Side chain changes in an antibody Fv against a Bacteroidota carrier domain

The target was a carrier domain-containing protein from a Bacteroidota bacterium, and the sequence used may be just one domain of it. The site was a mostly helical surface with adjoining loops, where hydrophobic side chains lay among many acidic ones.

Target sequence: MSDKLKIEEALFAYVKENTYKETDSLTADTMLFVEGIFDSMGFALLLDHLEEAFGVSPDDDDLVEENFESINAIVAFIEKKRLSDS

Starting Fv: VH: EVQLVESGGDLVKPGGSLKLSCAASGFTFSSYSMSWVRQTPDKRLEWVATIRARTGEKYYPDTVKGRFTISRDNAKNTLYLQMSSLKSEDTAMYYCTRSDFYSPEPTYAFDYWGQGTSVTVSS VL: NIMMTQSPSSLAVSAGEKVTMNCKSSQSLSGFQAYAYSIAWYQQKPGQSPKLLIYWVSNRYSGVPDRFTGSGSGTDFTLTISSVQTEDLAVYYCHQQTILGRSTFGGGTKLEIK

Modelled complex:
Amino acid sequence: MSDKLKIEEALFAYVKENTYKETDSLTADTMLFVEGIFDSMGFALLLDHLEEAFGVSPDDDDLVEENFESINAIVAFIEKKRLSDS
Amino acid sequence: EVQLVESGGDLVKPGGSLKLSCAASGFTFSSYSMSWVRQTPDKRLEWVATIRARTGEKYYPDTVKGRFTISRDNAKNTLYLQMSSLKSEDTAMYYCTRSDFYSPEPTYAFDYWGQGTSVTVSS
Amino acid sequence: NIMMTQSPSSLAVSAGEKVTMNCKSSQSLSGFQAYAYSIAWYQQKPGQSPKLLIYWVSNRYSGVPDRFTGSGSGTDFTLTISSVQTEDLAVYYCHQQTILGRSTFGGGTKLEIK
């Protein structure tokens, strides 16, 4: 299993366990904040999870919708940060 | 009642080191992100360090990065700031503060401040 | 880093007058940024530690009198005191904090009562 697929699978599990919203329709392109899956508390907890699970520490400049709007966006963000941090 | 009490401020020479402490009580210490904020003699406020509640991740502005280290001991309800390579511009009142990031209605603001501990860096 | 620019640096008014002070952020804090940043205002009376007045732009912290009103959006934020009282003598600071825990303060506005 590629690193990208492992990250994606872990994020699907995380999102399903960390929202009160129904997740039967969840896809990698689901807009997590627009659809109310995460709110401000969910964002703070997500950032803690990214550090704990993937060793990724965002900077203030990283706090943009493009990086966190969907599982696909978060996967791409994790991959980008790992390359620049290694 | 929430209380934050700083200690360890002193007069030190440039290049010296100093460790500040903040004793916390009246809340579940391990559930709050904690910060140090300093007030320079011209009354400007400057954030100097944060340690996050859950991960322990630490953040610093460039002005102190590499010289200051924030840490916490959740068993003792105590926050620390280790300062090294002190400069005259580090002269300030140092405040311990907390932030609520994780409650259902988070403030993301410094809702409680200690009384401060004074650090003077001079020859 | 987001810079917070506060104006005016000082002002003096008579008790009972309305006061408005301003804070400008170097980046817009709207849309998605609303999940990532909090705008706050603090009051520091002479000889005291700062105290939280306003968070999330306009929410009064517990115990803050209703004469204090925060407002604004985007890059422009204000604190208004509708009828200034003698105990409002203080320096007022605007502030932003990211959900990471990084923050910056404005330079302060000193309010004097004639």

All structures and outcomes here were computed, so they describe predicted interface quality with no experiment behind them. Binder residues carry H: or L: for the heavy or light chain, and target residues have no prefix. Numbering is sequential along each chain and follows no antibody scheme. Each step was compared with the current lead, the best design up to that point.

Step 1 was H:Y108W in CDR-H3, where the tyrosine rested against S40 and hydrogen bonded to its backbone. The result was a predicted gain, and the variant became the current lead. Tryptophan stayed against S40 without the hydrogen bond, while H:R54 picked up contact with D48. The broader ring may have fitted this spot well enough to outweigh the missing bond.

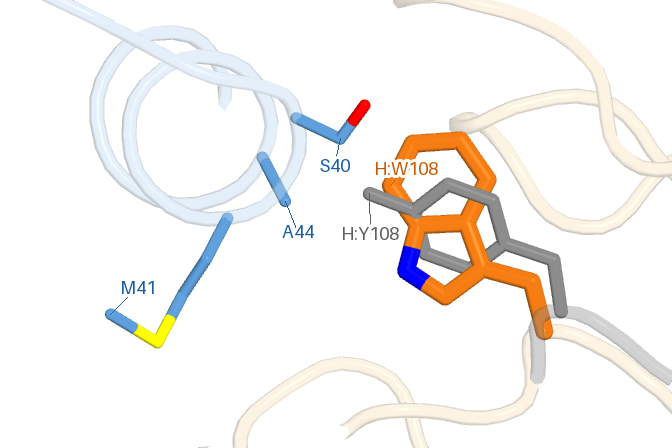
H:Y108W beside S40, M41 and A44, with the old side chain in gray, the new one in orange and target residues in blue. Here and below, any dashes link polar atoms that lie close in one sampled model; a bond that most other predictions lack is treated as absent in the text.

Step 2, H:R52Y, replaced a CDR-H2 arginine that formed a salt bridge with D48. A large predicted loss followed, so arginine stayed. Tyrosine only grazed D48, H:R54 came away from L45, and H:Y102 left both A44 and L45. A neutral ring probably could not replace the charge pair, which may also have steadied the neighboring contacts.

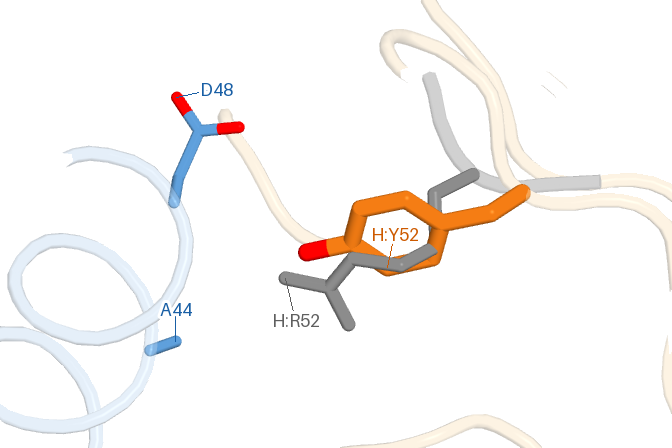
H:R52Y with target residues A44 and D48.

In step 3, H:E57R changed a CDR-H2 glutamate that hydrogen bonded to the target's S57 and sat near the similarly charged E51. This gave a predicted gain and was carried forward. Arginine kept the hydrogen bond, packed against S57 and formed a salt bridge with E51. Turning a repulsion into an attraction was the likely benefit.

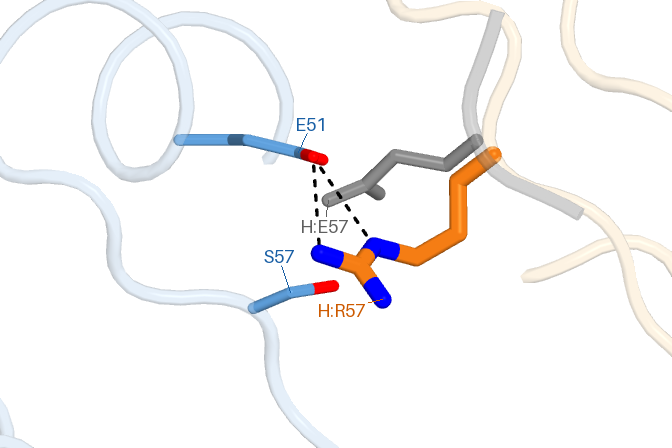
H:E57R with target residues E51 and S57.

Step 4 made L:F32N in CDR-L1, where phenylalanine nestled among F33, F43, V64, E65 and F68. The predicted loss was large, and the substitution was dropped. Asparagine merely brushed E65. Nearby, L:Q33 lost its hydrogen bond to the L63 backbone, and L:Y35 gave up D39 and its backbone bond to S40 while gaining F43. A small polar amide presumably could not fill this largely hydrophobic patch or hold the loop in place.

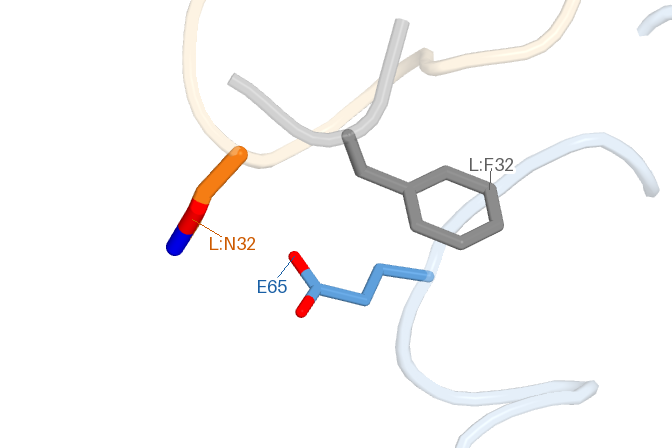
L:F32N near E65, with the old binder overlaid on the new pose.

Step 5 was H:S33F, at a CDR-H1 serine with no consistent target contact. It produced a large predicted gain and joined H:Y108W and H:E57R in the current lead. Phenylalanine had no consistent contact either, but CDR-H2 engaged more closely: H:R52 hydrogen bonded to the A44 backbone, H:R54 met E52, and H:T55 hydrogen bonded to E51. The ring may have braced that neighboring loop from within the antibody.

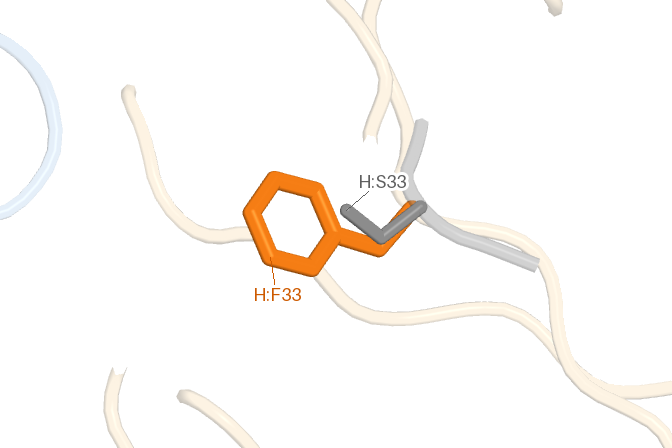
H:S33F, with no target residue near enough to draw.

In step 6, H:P104R replaced a CDR-H3 proline that lightly touched M41. Predicted binding was essentially unchanged, and proline was retained. Arginine found no lasting partner, and L:Y35 lost its hydrogen bond to the backbone of the target's F33. Even on an acidic target, extra positive charge seemed to offer little without a carboxylate to pair with.

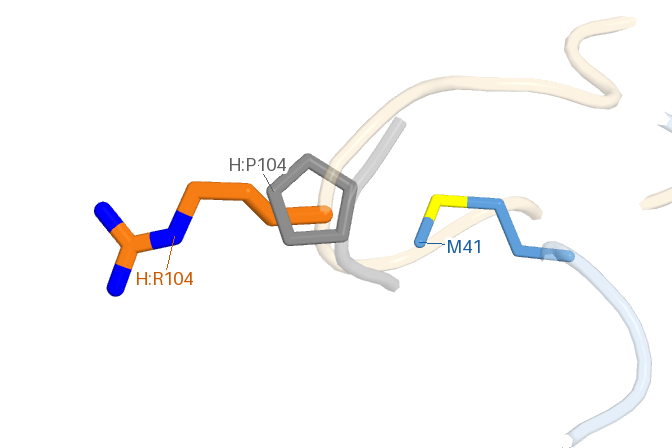
H:P104R with target residue M41.

Step 7, H:Y59F, removed the hydroxyl from a CDR-H2 tyrosine that skimmed P58. With neither a predicted gain nor a loss, the current lead stood. Phenylalanine made no regular contact. H:R57 gained a hydrogen bond to the P58 backbone but stopped packing against E51, while H:R54 lost its packing with E52 and H:T55 its bond to E51. Those last two contacts had appeared with H:S33F, so they were unlikely to explain that earlier gain by themselves.

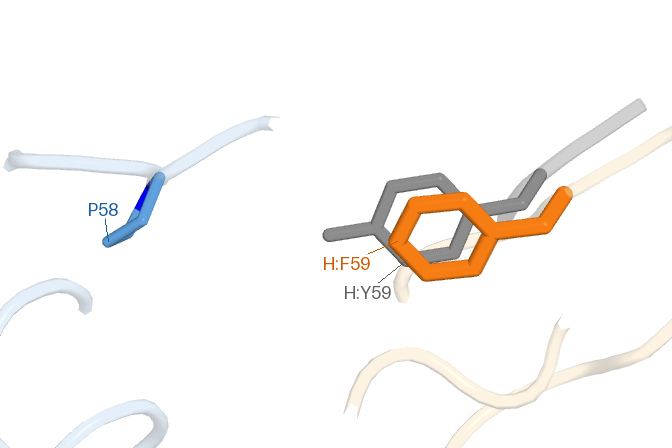
H:Y59F with target residue P58.

Step 8 tried L:F32D on the CDR-L1 ring lying against F33, F43, V64, E65 and F68. It came out as a predicted loss and was discarded. Aspartate contacted only E65, placing like charges together. L:Q33 again lost its bond to L63, and L:Y35 lost its bond to the target's F33 and its packing with D39. Since neutral asparagine had also fared poorly, the missing hydrophobic ring was a likelier common cause than repulsion.

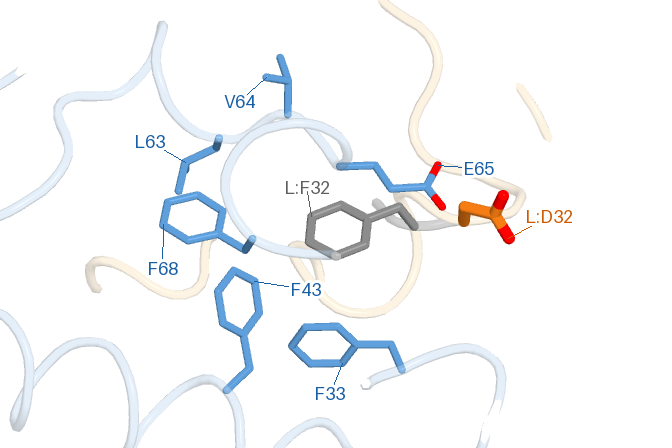
L:F32D among target residues F33, F43, L63, V64, E65 and F68.

Step 9 was L:L100D in CDR-L3, where leucine lay across D59, D60 and L63. Leucine stayed, because the substitution brought a large predicted loss. Aspartate lost that packing and sat close to the negative D60. L:R102 gained packing with D60, and H:R54 lost it with E52. Lost nonpolar contact and added repulsion probably both contributed, though this one variant could not separate them.

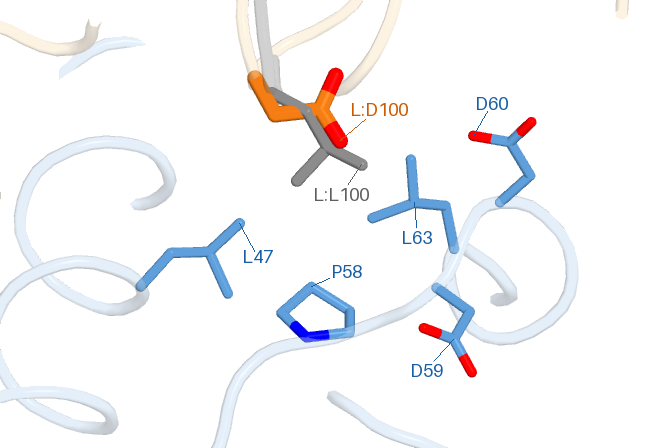
L:L100D with target residues L47, P58, D59, D60 and L63.

In step 10, L:Y35F altered a CDR-L1 tyrosine that leaned on the target's F33 and D39, hydrogen bonded to the F33 backbone, and used its own backbone to bond with S40. The prediction hardly moved, and the substitution was not kept. Phenylalanine preserved everything except the bond to F33, suggesting that the hydroxyl was dispensable.

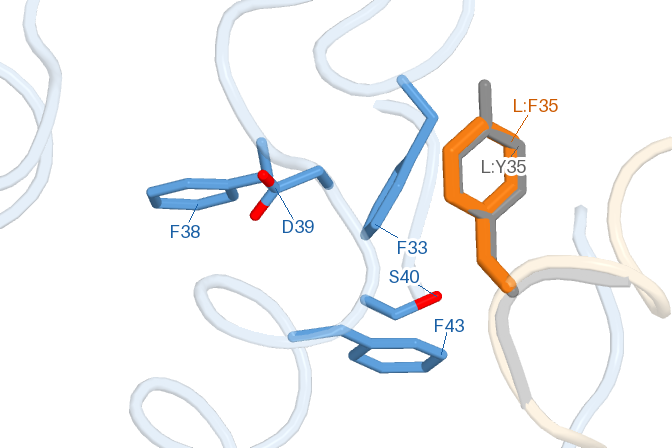
L:Y35F with target residues F33, F38, D39, S40 and F43.

Step 11 applied H:R52Y to the updated lead, in which this CDR-H2 arginine both paired with D48 and hydrogen bonded to the A44 backbone. Once more there was a large predicted loss, and arginine remained. Tyrosine made neither interaction and scarcely reached D48. H:R54 formed a salt bridge with D48 and H:Y102 packed against it, but these neighbors apparently could not stand in for an arginine at this position.

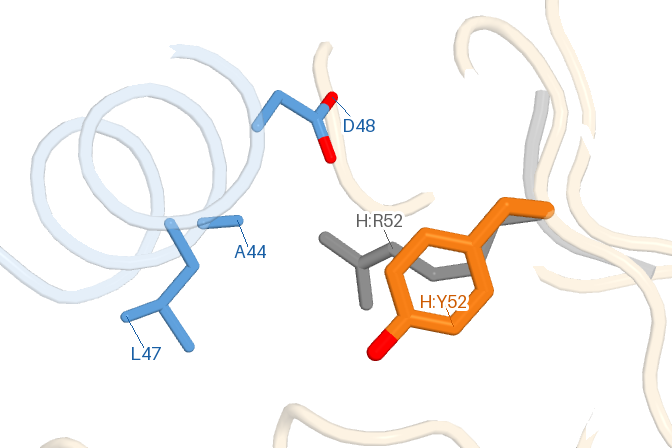
H:R52Y with target residues A44, L47 and D48.

Step 12, H:R54N, shortened a CDR-H2 arginine that lay along D48 and E52 and formed a salt bridge with the latter. Predicted binding held level, leaving the current lead in place. Asparagine packed against D48 and hydrogen bonded to it, while H:T55 lost its bond to E51. The new bond may have offset the lost contacts, or those contacts may have been worth little.

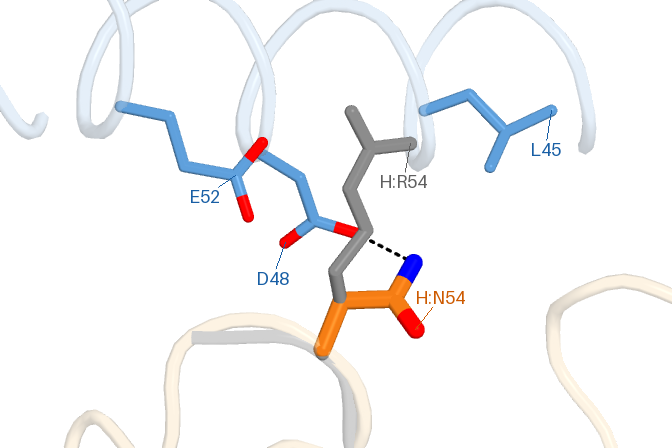
H:R54N with target residues L45, D48 and E52.

Step 13 made H:R54Q at the same arginine, with its packing against D48 and salt bridge to E52. No clear predicted gain or loss emerged, so arginine was kept. Glutamine touched both acids and hydrogen bonded to E52. Together, the two amides suggested that a polar partner sufficed here, in contrast to the apparent importance of the salt bridge at H:R52.

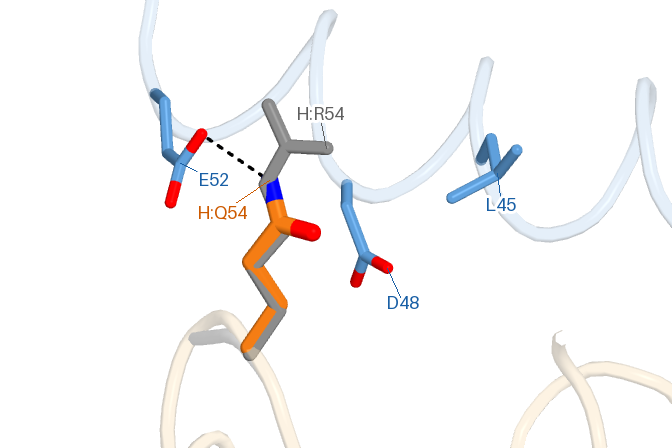
H:R54Q with target residues L45, D48 and E52.

In step 14, L:W56Q replaced a CDR-L2 tryptophan resting on S40. The variant was predicted to bind about as well and was not adopted. Glutamine had no persistent contact, and L:A36 settled against L63. L:Y35 lost its hydrogen bonds to the target's F33 and S40, and H:R54 its packing with E52. The tryptophan's contact was probably peripheral.

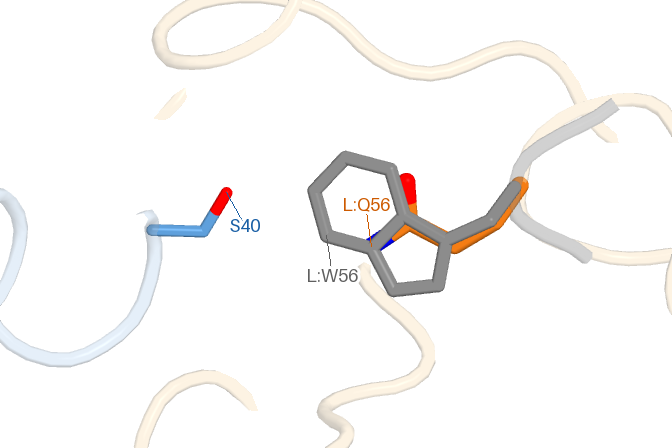
L:W56Q with target residue S40.

Step 15 was H:S103T, at a CDR-H3 serine in marginal contact with M41. It made no appreciable difference to the prediction, and serine stayed. Threonine touched M41 just as faintly, so its added methyl group seemed to find nothing useful to pack against.

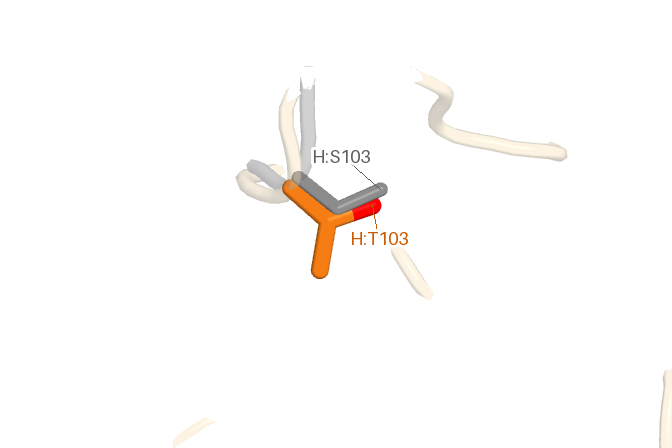
H:S103T, with no target residue close enough to be shown.

Step 16, H:Y102W, enlarged a CDR-H3 tyrosine that covered A44 and L45 and hydrogen bonded to D48. A predicted loss kept it out of the current lead. Tryptophan packed against all three residues but made no hydrogen bond. H:R54 gained a salt bridge with D48 and H:P106 reached M41, yet the CDR-H2 contacts that had arrived with H:S33F disappeared, including the bond from H:R52 to A44. Extra bulk likely could not replace the hydroxyl and may have disturbed the adjacent loop.

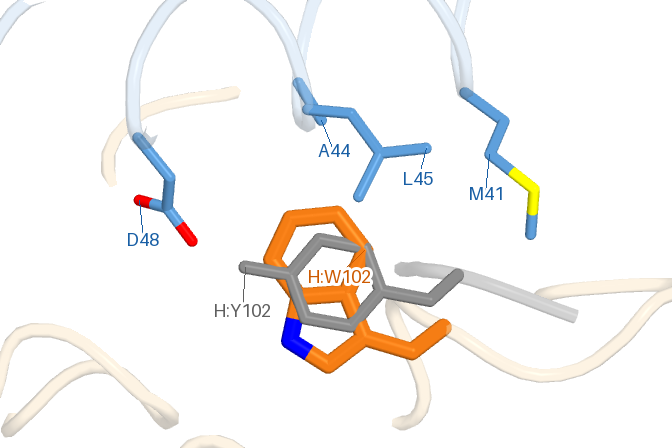
H:Y102W with target residues M41, A44, L45 and D48.

Step 17 made H:Y102P at that same tyrosine, which lay over A44 and L45 and bonded to D48. This too was a predicted loss, and tyrosine was retained. Proline only brushed M41. H:F101 took up contact with M41 and A44, and H:P106 with M41, but H:W108 left S40, L:I99 left L63, and H:T55 lost its bond to E51. Both replacements suggested that the position suited a ring able to pack and hydrogen bond at once, and proline may also have reshaped the loop.

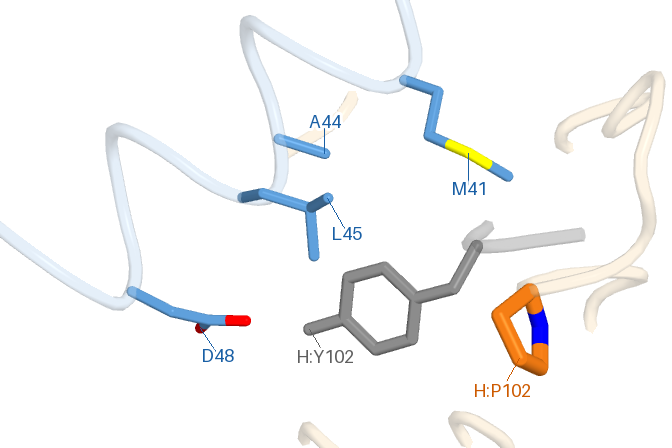
H:Y102P with target residues M41, A44, L45 and D48.

The best design overall carried H:Y108W, H:E57R and H:S33F, with the light chain unchanged. It showed a large predicted gain over the start and a confidently modelled interface.

Final Fv: VH: EVQLVESGGDLVKPGGSLKLSCAASGFTFSSYFMSWVRQTPDKRLEWVATIRARTGRKYYPDTVKGRFTISRDNAKNTLYLQMSSLKSEDTAMYYCTRSDFYSPEPTWAFDYWGQGTSVTVSS VL: NIMMTQSPSSLAVSAGEKVTMNCKSSQSLSGFQAYAYSIAWYQQKPGQSPKLLIYWVSNRYSGVPDRFTGSGSGTDFTLTISSVQTEDLAVYYCHQQTILGRSTFGGGTKLEIK

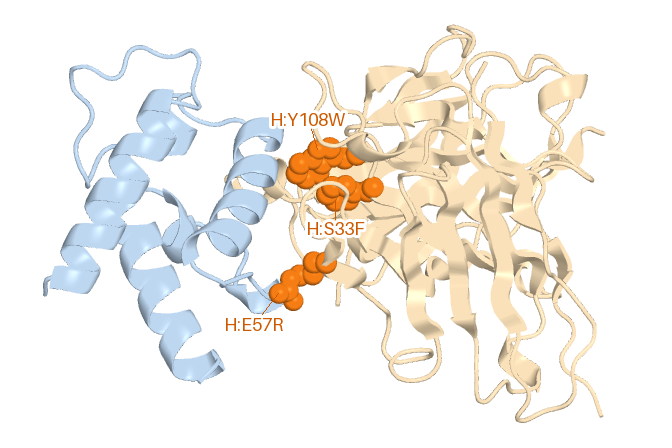
The whole final complex, with the target in pale blue, the binder in pale orange and the side chains that differ from the start as orange spheres.

Along the target's acidic helix, the predictions favored well-placed partners for the carboxylates: arginine at H:52 for D48, arginine at H:57 for E51, and tyrosine at H:102 to cover A44 and L45 while bonding to D48. On the light chain they favored hydrophobic side chains, with phenylalanine at L:32 against the patch around F33, F43 and F68, and leucine at L:100 against D59, D60 and L63. L:I99 also packed against hydrophobic residues and L:R102 paired with D60, though neither was varied. Tryptophan was preferred at H:108 beside S40, as was phenylalanine at H:33, apparently for indirect support.

The predictions tolerated amides at H:54, removal of the hydroxyl at H:59 or L:35, and the substitutions tried at H:103, H:104 and L:56, but rewarded none of them. They disfavored acidic side chains facing E51, D60 or E65, small polar residues in place of L:F32 or L:L100, and substitutions that gave up the bonds from H:R52 or H:Y102 to D48.